# Editing an antibody Fv against a Marinicella nuclear transport factor 2 family protein

The target is a nuclear transport factor 2 family protein from Marinicella, possibly represented here by a single domain. The site is largely helical, with contributions from neighbouring loops and strands.

Target sequence: MHTTDVAQKYFDLSNQAELATIADLIHPQATYSSDNTGLYYGRKSIMQMMQQFFALHQSLHWHIDSLKQLSDHIVEIEFTCKYITADDQGSRQGIERIVAVDGQIRHIEVQAINS

Starting Fv: VH: QVQLVQSGAEVKKPGSSVKVSCKASGYNSNHHAIHWVRQAPGQGLEWIGYIFLRDGETEYNQKFKDKATITADESTNTAYMELSSLRSEDTAVYYCARTDYGDAYWGQGTLVTVSS VL: DIQMTQSPSTLSASVGDRVTITCSASSSIRSLHWYQQKPGKAPKLLIYTTSNLQSGVPARFSGSGSGTEFTLTISSLQPDDFATYYCHQHNSVPWTFGQGTKVEVK

Predicted structure:
Amino acid sequence: MHTTDVAQKYFDLSNQAELATIADLIHPQATYSSDNTGLYYGRKSIMQMMQQFFALHQSLHWHIDSLKQLSDHIVEIEFTCKYITADDQGSRQGIERIVAVDGQIRHIEVQAINS
Amino acid sequence: QVQLVQSGAEVKKPGSSVKVSCKASGYNSNHHAIHWVRQAPGQGLEWIGYIFLRDGETEYNQKFKDKATITADESTNTAYMELSSLRSEDTAVYYCARTDYGDAYWGQGTLVTVSS
Amino acid sequence: DIQMTQSPSTLSASVGDRVTITCSASSSIRSLHWYQQKPGKAPKLLIYTTSNLQSGVPARFSGSGSGTEFTLTISSLQPDDFATYYCHQHNSVPWTFGQGTKVEVK
Repeated sequence: MHTTDVAQKYFDLSNQAELATIADLIHPQATYSSDNTGLYYGRKSIMQMMQQFFALHQSLHWHIDSLKQLSDHIVEIEFTCKYITADDQGSRQGIERIVAVDGQIRHIEVQAINS
Repeated sequence: QVQLVQSGAEVKKPGSSVKVSCKASGYNSNHHAIHWVRQAPGQGLEWIGYIFLRDGETEYNQKFKDKATITADESTNTAYMELSSLRSEDTAVYYCARTDYGDAYWGQGTLVTVSS
Repeated sequence: DIQMTQSPSTLSASVGDRVTITCSASSSIRSLHWYQQKPGKAPKLLIYTTSNLQSGVPARFSGSGSGTEFTLTISSLQPDDFATYYCHQHNSVPWTFGQGTKVEVK
């Protein structure tokens, strides 16, 4: 699976909150770094964070504004995320870099724009 | 063609244990988790947990944490589920399944009957 | 835990009828899946992520909904459609199923 296809599948699954299938994309020793949620090592830890994060939101939708292959294994995504929580709703922009090898994600980096 | 083949039916006495197997074949990648699901007679479906065959990582439904132990043998592409301290309420068909976005593959089911 | 409640539990219908099955989630979810199960067989995926038909599933099946309320519709019931139907969510661990809806001959 091409690295850009992995990134596209990851965003599609995230928009449907398909955590079981997202787990299948994540390498067991993957790392995750986010300005918003922190640093995580390992698939289990990442999936626990994602479940907690999704549970805080009534609605989440990531729109891909730009998708650029930086190298054979690295894709950079500019996104706009629209969200609704119990107390708030809004939109935020970010940059995500996904490192994938052999169809599995090894690292996800999320960087907030405008903060 | 992904195919999941389970071990045969078991009849067990209360207090004993049983180990059900699920062999995956026809698959070129072992990245997908194998899930265990049970169905008691006349009842719906309950998710028990999953295991990744490649690395042995598990996740359990908290309801079954003390009942089920899920293991794997990567060399034979086989997942196992052991049920301990069997009671009559554990009588059910136990399925293994592999799901992906838009695809689902289920084993044929293993009937476990717990009776005195 | 997200509980999935199906309605009705049993539905008597005739060939040609329009059948609607409802699945209610105890809290908001983004999508769910529908399975068909016949006696002695494993469940079969019909619809994934709310409204997408699995390959080989007849067009008379459709799914819709959002938030806490979802529906499975069979536009014109066929003899092969007498079965039990389950909704299923992957949004939150534990993954949960509805209790099932049996569609039987009137």

Numbering runs sequentially along each chain. Antibody residues are labelled VH or VL, and all others belong to the target. Every structure and effect on binding described here comes from computation, not experiment.

Initially, VH meets Asp24 and the basic residues Lys9, Arg43 and Lys44, while VL covers Gln16 to Ala20 and reaches Gln51. Each mutant is made from, and compared with, the best design so far.

## Aspartate in place of VH Glu57

With aspartate in place of VH Glu57, predicted binding is much weaker. The CDR-H2 glutamate forms a salt bridge with Arg43 and lies against Lys44, whereas the mutant cannot be placed reliably on the target. Aspartate keeps the charge but is one methylene shorter, so reach probably matters here.

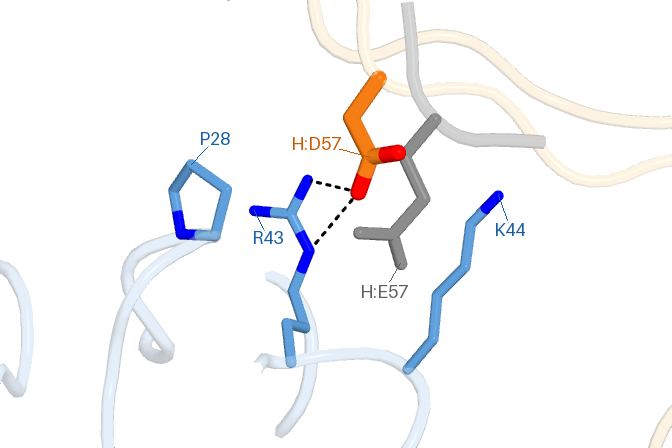
Aspartate in place of VH Glu57 near Pro28, Arg43 and Lys44, with the old side chain gray, the new one orange and target residues blue. Only one of the repeated predictions is pictured each time, with dashes for its possible hydrogen bonds; the discussion ignores those that don't recur across predictions.

## Phenylalanine in place of VL His33

Phenylalanine in place of VL His33 makes the modelled interface deteriorate sharply. The CDR-L1 histidine hydrogen-bonds to Glu18, which a phenyl ring cannot do. No dependable complex emerges, but leaving that carboxylate beside a nonpolar group is a plausible cause.

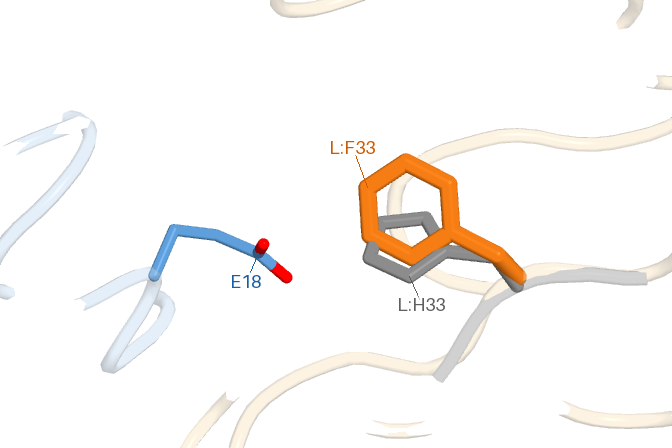
Phenylalanine in place of VL His33, overlaid on the earlier design's pose beside Glu18.

## Histidine in place of VH Phe52

Predicted binding is far weaker with histidine in place of VH Phe52. This CDR-H2 ring rests against Ala23, Asp24 and Arg43. The mutant's binding mode is uncertain, although a smaller, more polar ring may cover that surface less well.

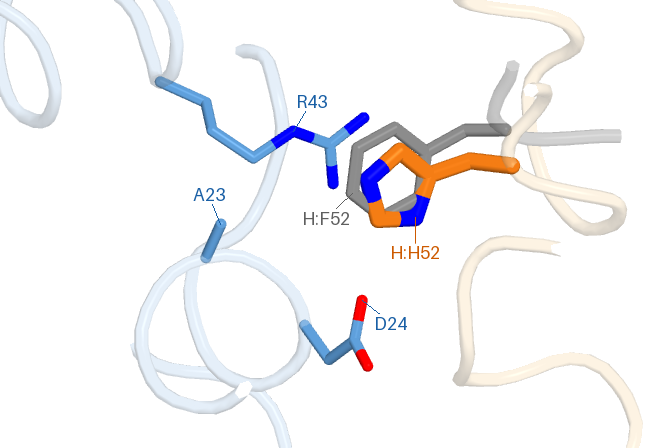
Histidine in place of VH Phe52, with Ala23, Asp24 and Arg43.

## Tyrosine in place of VL Arg30 and glutamate in place of VL Thr49

This mutant combines tyrosine in place of VL Arg30 with glutamate in place of VL Thr49, and the modelled interface deteriorates greatly. The CDR-L1 arginine contacts Gln16, Ala17 and Ser59, and the CDR-L2 threonine contacts Gln16 and Glu18. The new contacts cannot be established. Glutamate might repel Glu18, or the rigid tyrosine might fit poorly, but their effects cannot be separated.

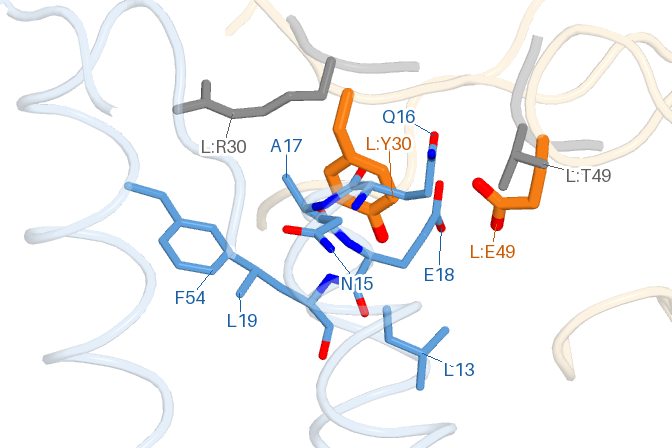
Tyrosine in place of VL Arg30 and glutamate in place of VL Thr49, overlaid on the earlier design's pose near Gln16, Ala17 and Glu18.

## Arginine in place of VL Ser92

Arginine in place of VL Ser92 gives much weaker predicted binding. The small CDR-L3 serine hydrogen-bonds to Gln51. Arginine also donates hydrogen bonds, but may be too long for this spot, a tentative reading since the mutant has no well-defined orientation on the target.

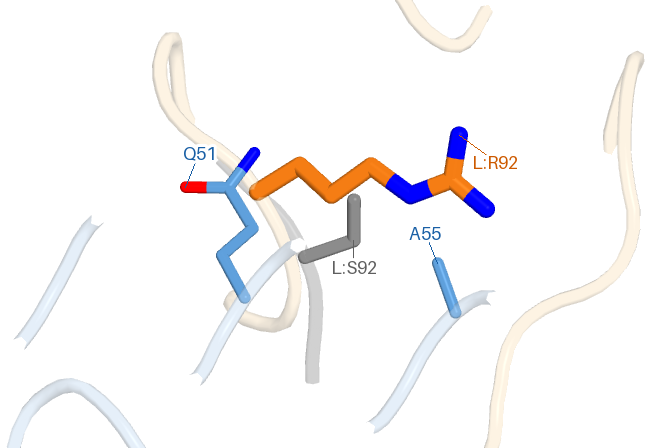
Arginine in place of VL Ser92, with Gln51 and Ala55.

## Arginine in place of VH Tyr101

The modelled interface deteriorates severely with arginine in place of VH Tyr101. The CDR-H3 tyrosine lies against Leu13, a nonpolar partner likely to suit a ring better than a charged group. The mutant yields no trustworthy complex, and the starting design remains the best design so far.

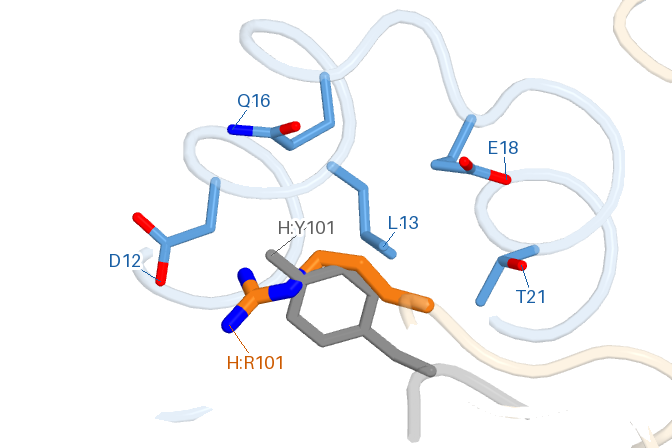
Arginine in place of VH Tyr101, with Asp12, Leu13, Gln16, Glu18 and Thr21.

## Glutamine in place of VH Arg54 and isoleucine in place of VL Val93

With glutamine in place of VH Arg54 and isoleucine in place of VL Val93, predicted binding is stronger. In CDR-H2, glutamine preserves the hydrogen bond to Gln104. In CDR-L3, isoleucine keeps the backbone hydrogen bond to Gln51 but loses valine's close fit against it. These contacts do not explain the gain. Removing a positive charge near Arg43 could help, but neither edit is tested alone. Both are carried forward.

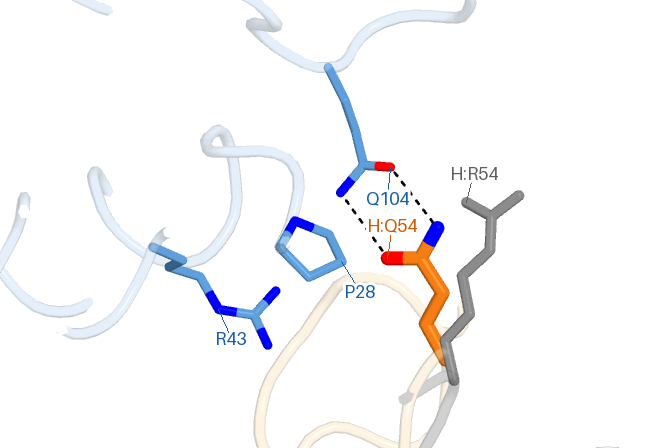
Glutamine in place of VH Arg54, with Pro28, Arg43 and Gln104.

## Tyrosine in place of VH His31 and leucine in place of VH Phe52

Tyrosine in place of VH His31, together with leucine in place of VH Phe52, leaves predicted binding far weaker. Beforehand, the CDR-H1 histidine touches Gln104 and the phenylalanine covers Ala23, Asp24 and Arg43; afterwards, the placement of the Fv is unresolved. Losing the phenyl ring would fit the earlier histidine result, though the bulkier tyrosine could also be responsible.

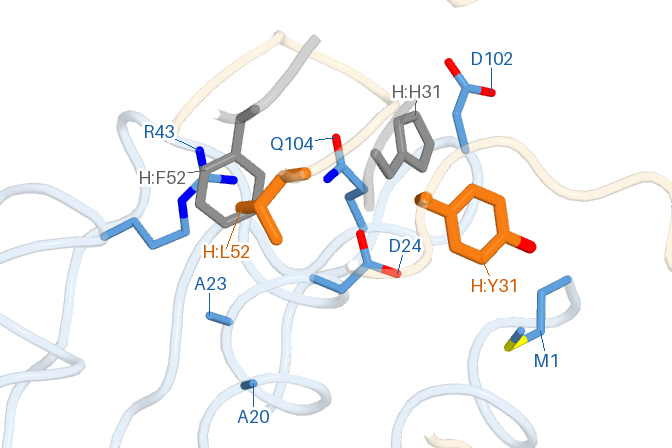
Tyrosine in place of VH His31 and leucine in place of VH Phe52, near Ala23, Asp24, Arg43 and Gln104.

## Glutamine in place of VL Asn91

The modelled interface improves with glutamine in place of VL Asn91. The CDR-L3 asparagine hydrogen-bonds to the backbone of Ala17, while the longer glutamine gives up that bond and only grazes Ala17, Leu19, Gln51 and Ala55. Such light contacts offer no clear explanation, but the bond appears dispensable. This mutant becomes the best design so far.

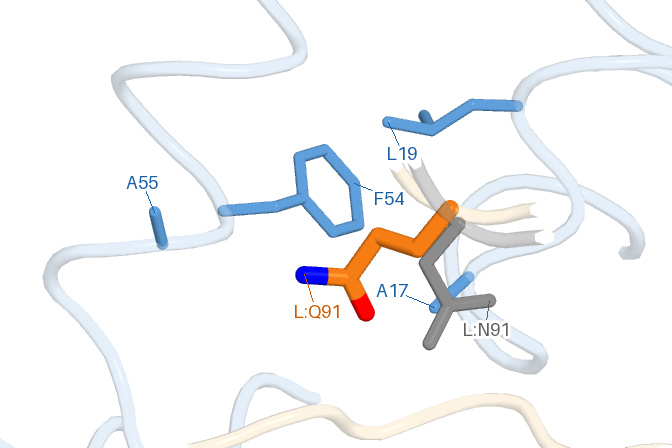
Glutamine in place of VL Asn91, with Ala17, Leu19, Phe54 and Ala55.

## Isoleucine in place of VL Arg30

Isoleucine in place of VL Arg30 gives stronger predicted binding. By this stage, the arginine touches Ala17 and hydrogen-bonds to the backbone of Leu60. Isoleucine instead nestles against Gln16, Ala17, Phe54 and Leu60, a largely nonpolar patch that plausibly suits a compact hydrocarbon side chain. The earlier tyrosine, introduced with another edit, says little about whether a ring could fit.

Shifts elsewhere may contribute. VL His33 regains a hydrogen bond to Glu18 that had lapsed, VL Thr49 exchanges its hydrogen bond to Glu18 for simple contact, and VH Gln54 loses touch with Pro28. The edit is carried forward.

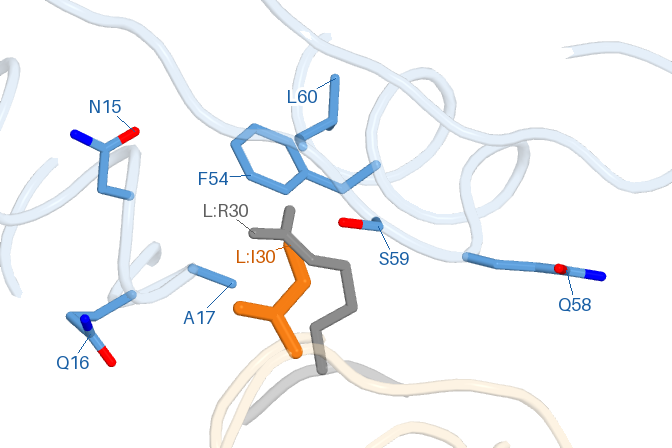
Isoleucine in place of VL Arg30, near Gln16, Ala17, Phe54 and Leu60.

## Tyrosine in place of VH His32

With tyrosine in place of VH His32, predicted binding is essentially unchanged. The CDR-H1 histidine sits against Asp24, which tyrosine merely brushes, suggesting that this contact contributes little. Histidine is retained.

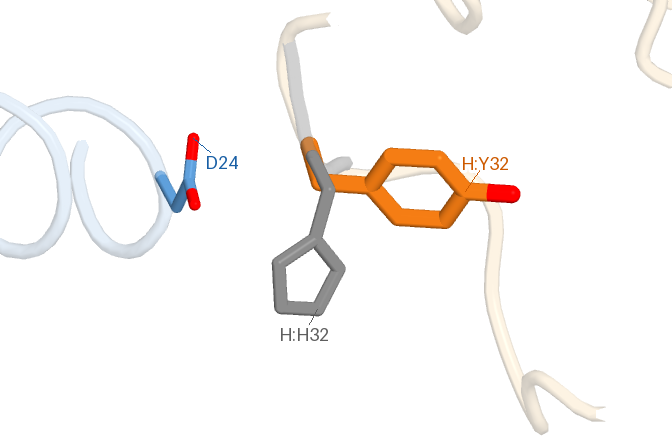
Tyrosine in place of VH His32, beside Asp24.

## Isoleucine in place of VL His90

Isoleucine in place of VL His90 causes the modelled interface to deteriorate greatly. The CDR-L3 histidine, initially hydrogen-bonded to Glu18, still lies against it in the best design so far. Isoleucine contacts Ala20 instead. As with VL His33, the result suggests that Glu18 prefers a polar ring to a hydrocarbon neighbour.

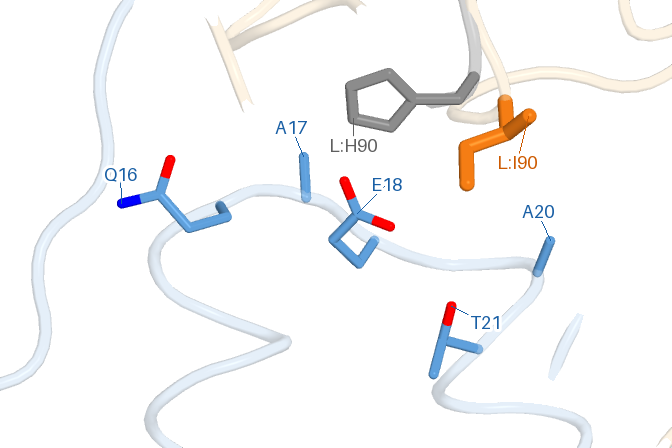
Isoleucine in place of VL His90, near Glu18, Ala20 and Thr21.

## Methionine in place of VH Phe52

Predicted binding is much weaker with methionine in place of VH Phe52. Methionine still meets Asp24 and Arg43 but loses Ala23. Hydrophobicity alone seems insufficient, perhaps because a flexible chain cannot reproduce the ring's broad, flat face.

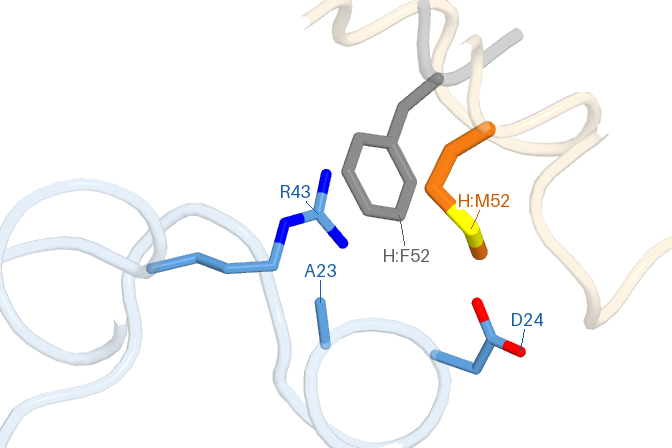
Methionine in place of VH Phe52, with Ala23, Asp24 and Arg43.

## Histidine in place of VH Thr58

Histidine in place of VH Thr58 leaves the modelled interface about as good as before. Both residues hydrogen-bond to Lys44 through the CDR-H2 backbone, which probably explains why the side chain matters little. Threonine stays.

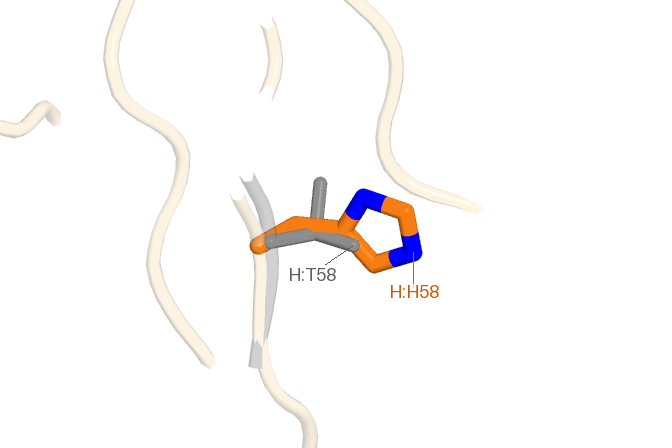
Histidine in place of VH Thr58, with no target residue close enough to be drawn.

## Glutamine in place of VH Phe52

With glutamine in place of VH Phe52, the modelled interface deteriorates sharply. Glutamine hydrogen-bonds to Asp24 and stays against Arg43, but the Ala23 contact disappears, as does the bond between VH Gln54 and Gln104. The new hydrogen bond apparently cannot compensate. Taken together, the replacements here point to a need for the phenyl ring's size and shape.

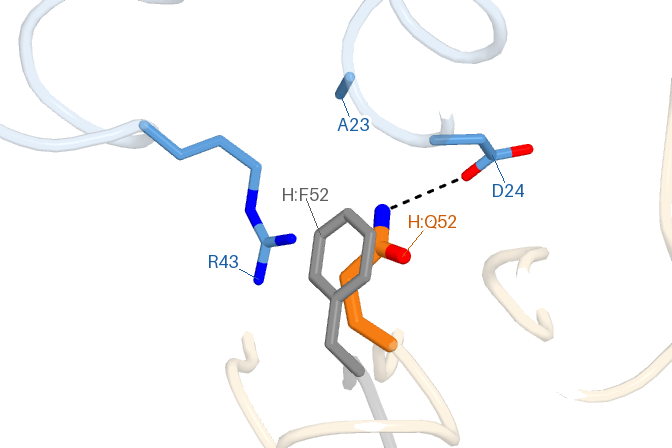
Glutamine in place of VH Phe52, with Ala23, Asp24 and Arg43.

## The resulting design and the target's preferences

The best design overall carries glutamine in place of VH Arg54, isoleucine in place of VL Arg30, glutamine in place of VL Asn91 and isoleucine in place of VL Val93. Its interface is modelled with confidence, and its predicted binding is far stronger than that of the starting Fv.

Final Fv: VH: QVQLVQSGAEVKKPGSSVKVSCKASGYNSNHHAIHWVRQAPGQGLEWIGYIFLQDGETEYNQKFKDKATITADESTNTAYMELSSLRSEDTAVYYCARTDYGDAYWGQGTLVTVSS VL: DIQMTQSPSTLSASVGDRVTITCSASSSIISLHWYQQKPGKAPKLLIYTTSNLQSGVPARFSGSGSGTEFTLTISSLQPDDFATYYCHQHQSIPWTFGQGTKVEVK

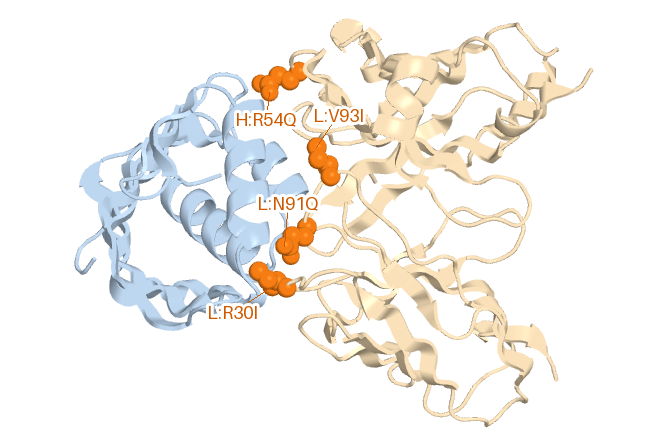
The whole final complex, with the target pale blue, the Fv pale orange and side chains that differ from the start as orange spheres.

On VH, the predictions favor phenylalanine at 52 over Ala23, Asp24 and Arg43, the full reach of glutamate at 57 toward Arg43, and tyrosine at 101 against Leu13. Salt bridges from VH Asp55 to Arg43 and VH Asp100 to Lys9 persist, though neither is tested. VH positions 32 and 58 tolerate the alternatives tried.

On VL, they favor histidines at 33 and 90 beside Glu18, isoleucine at 30 against Phe54 and Leu60, glutamine at 91 near Ala17, and a small serine at 92 beside Gln51. Glutamine at VH 54 and isoleucine at VL 93 are supported only as a pair.

The predictions argue against giving up the phenyl ring of VH Phe52, shortening VH Glu57, replacing the histidines beside Glu18 with nonpolar residues, or introducing arginine at VL 92 or VH 101.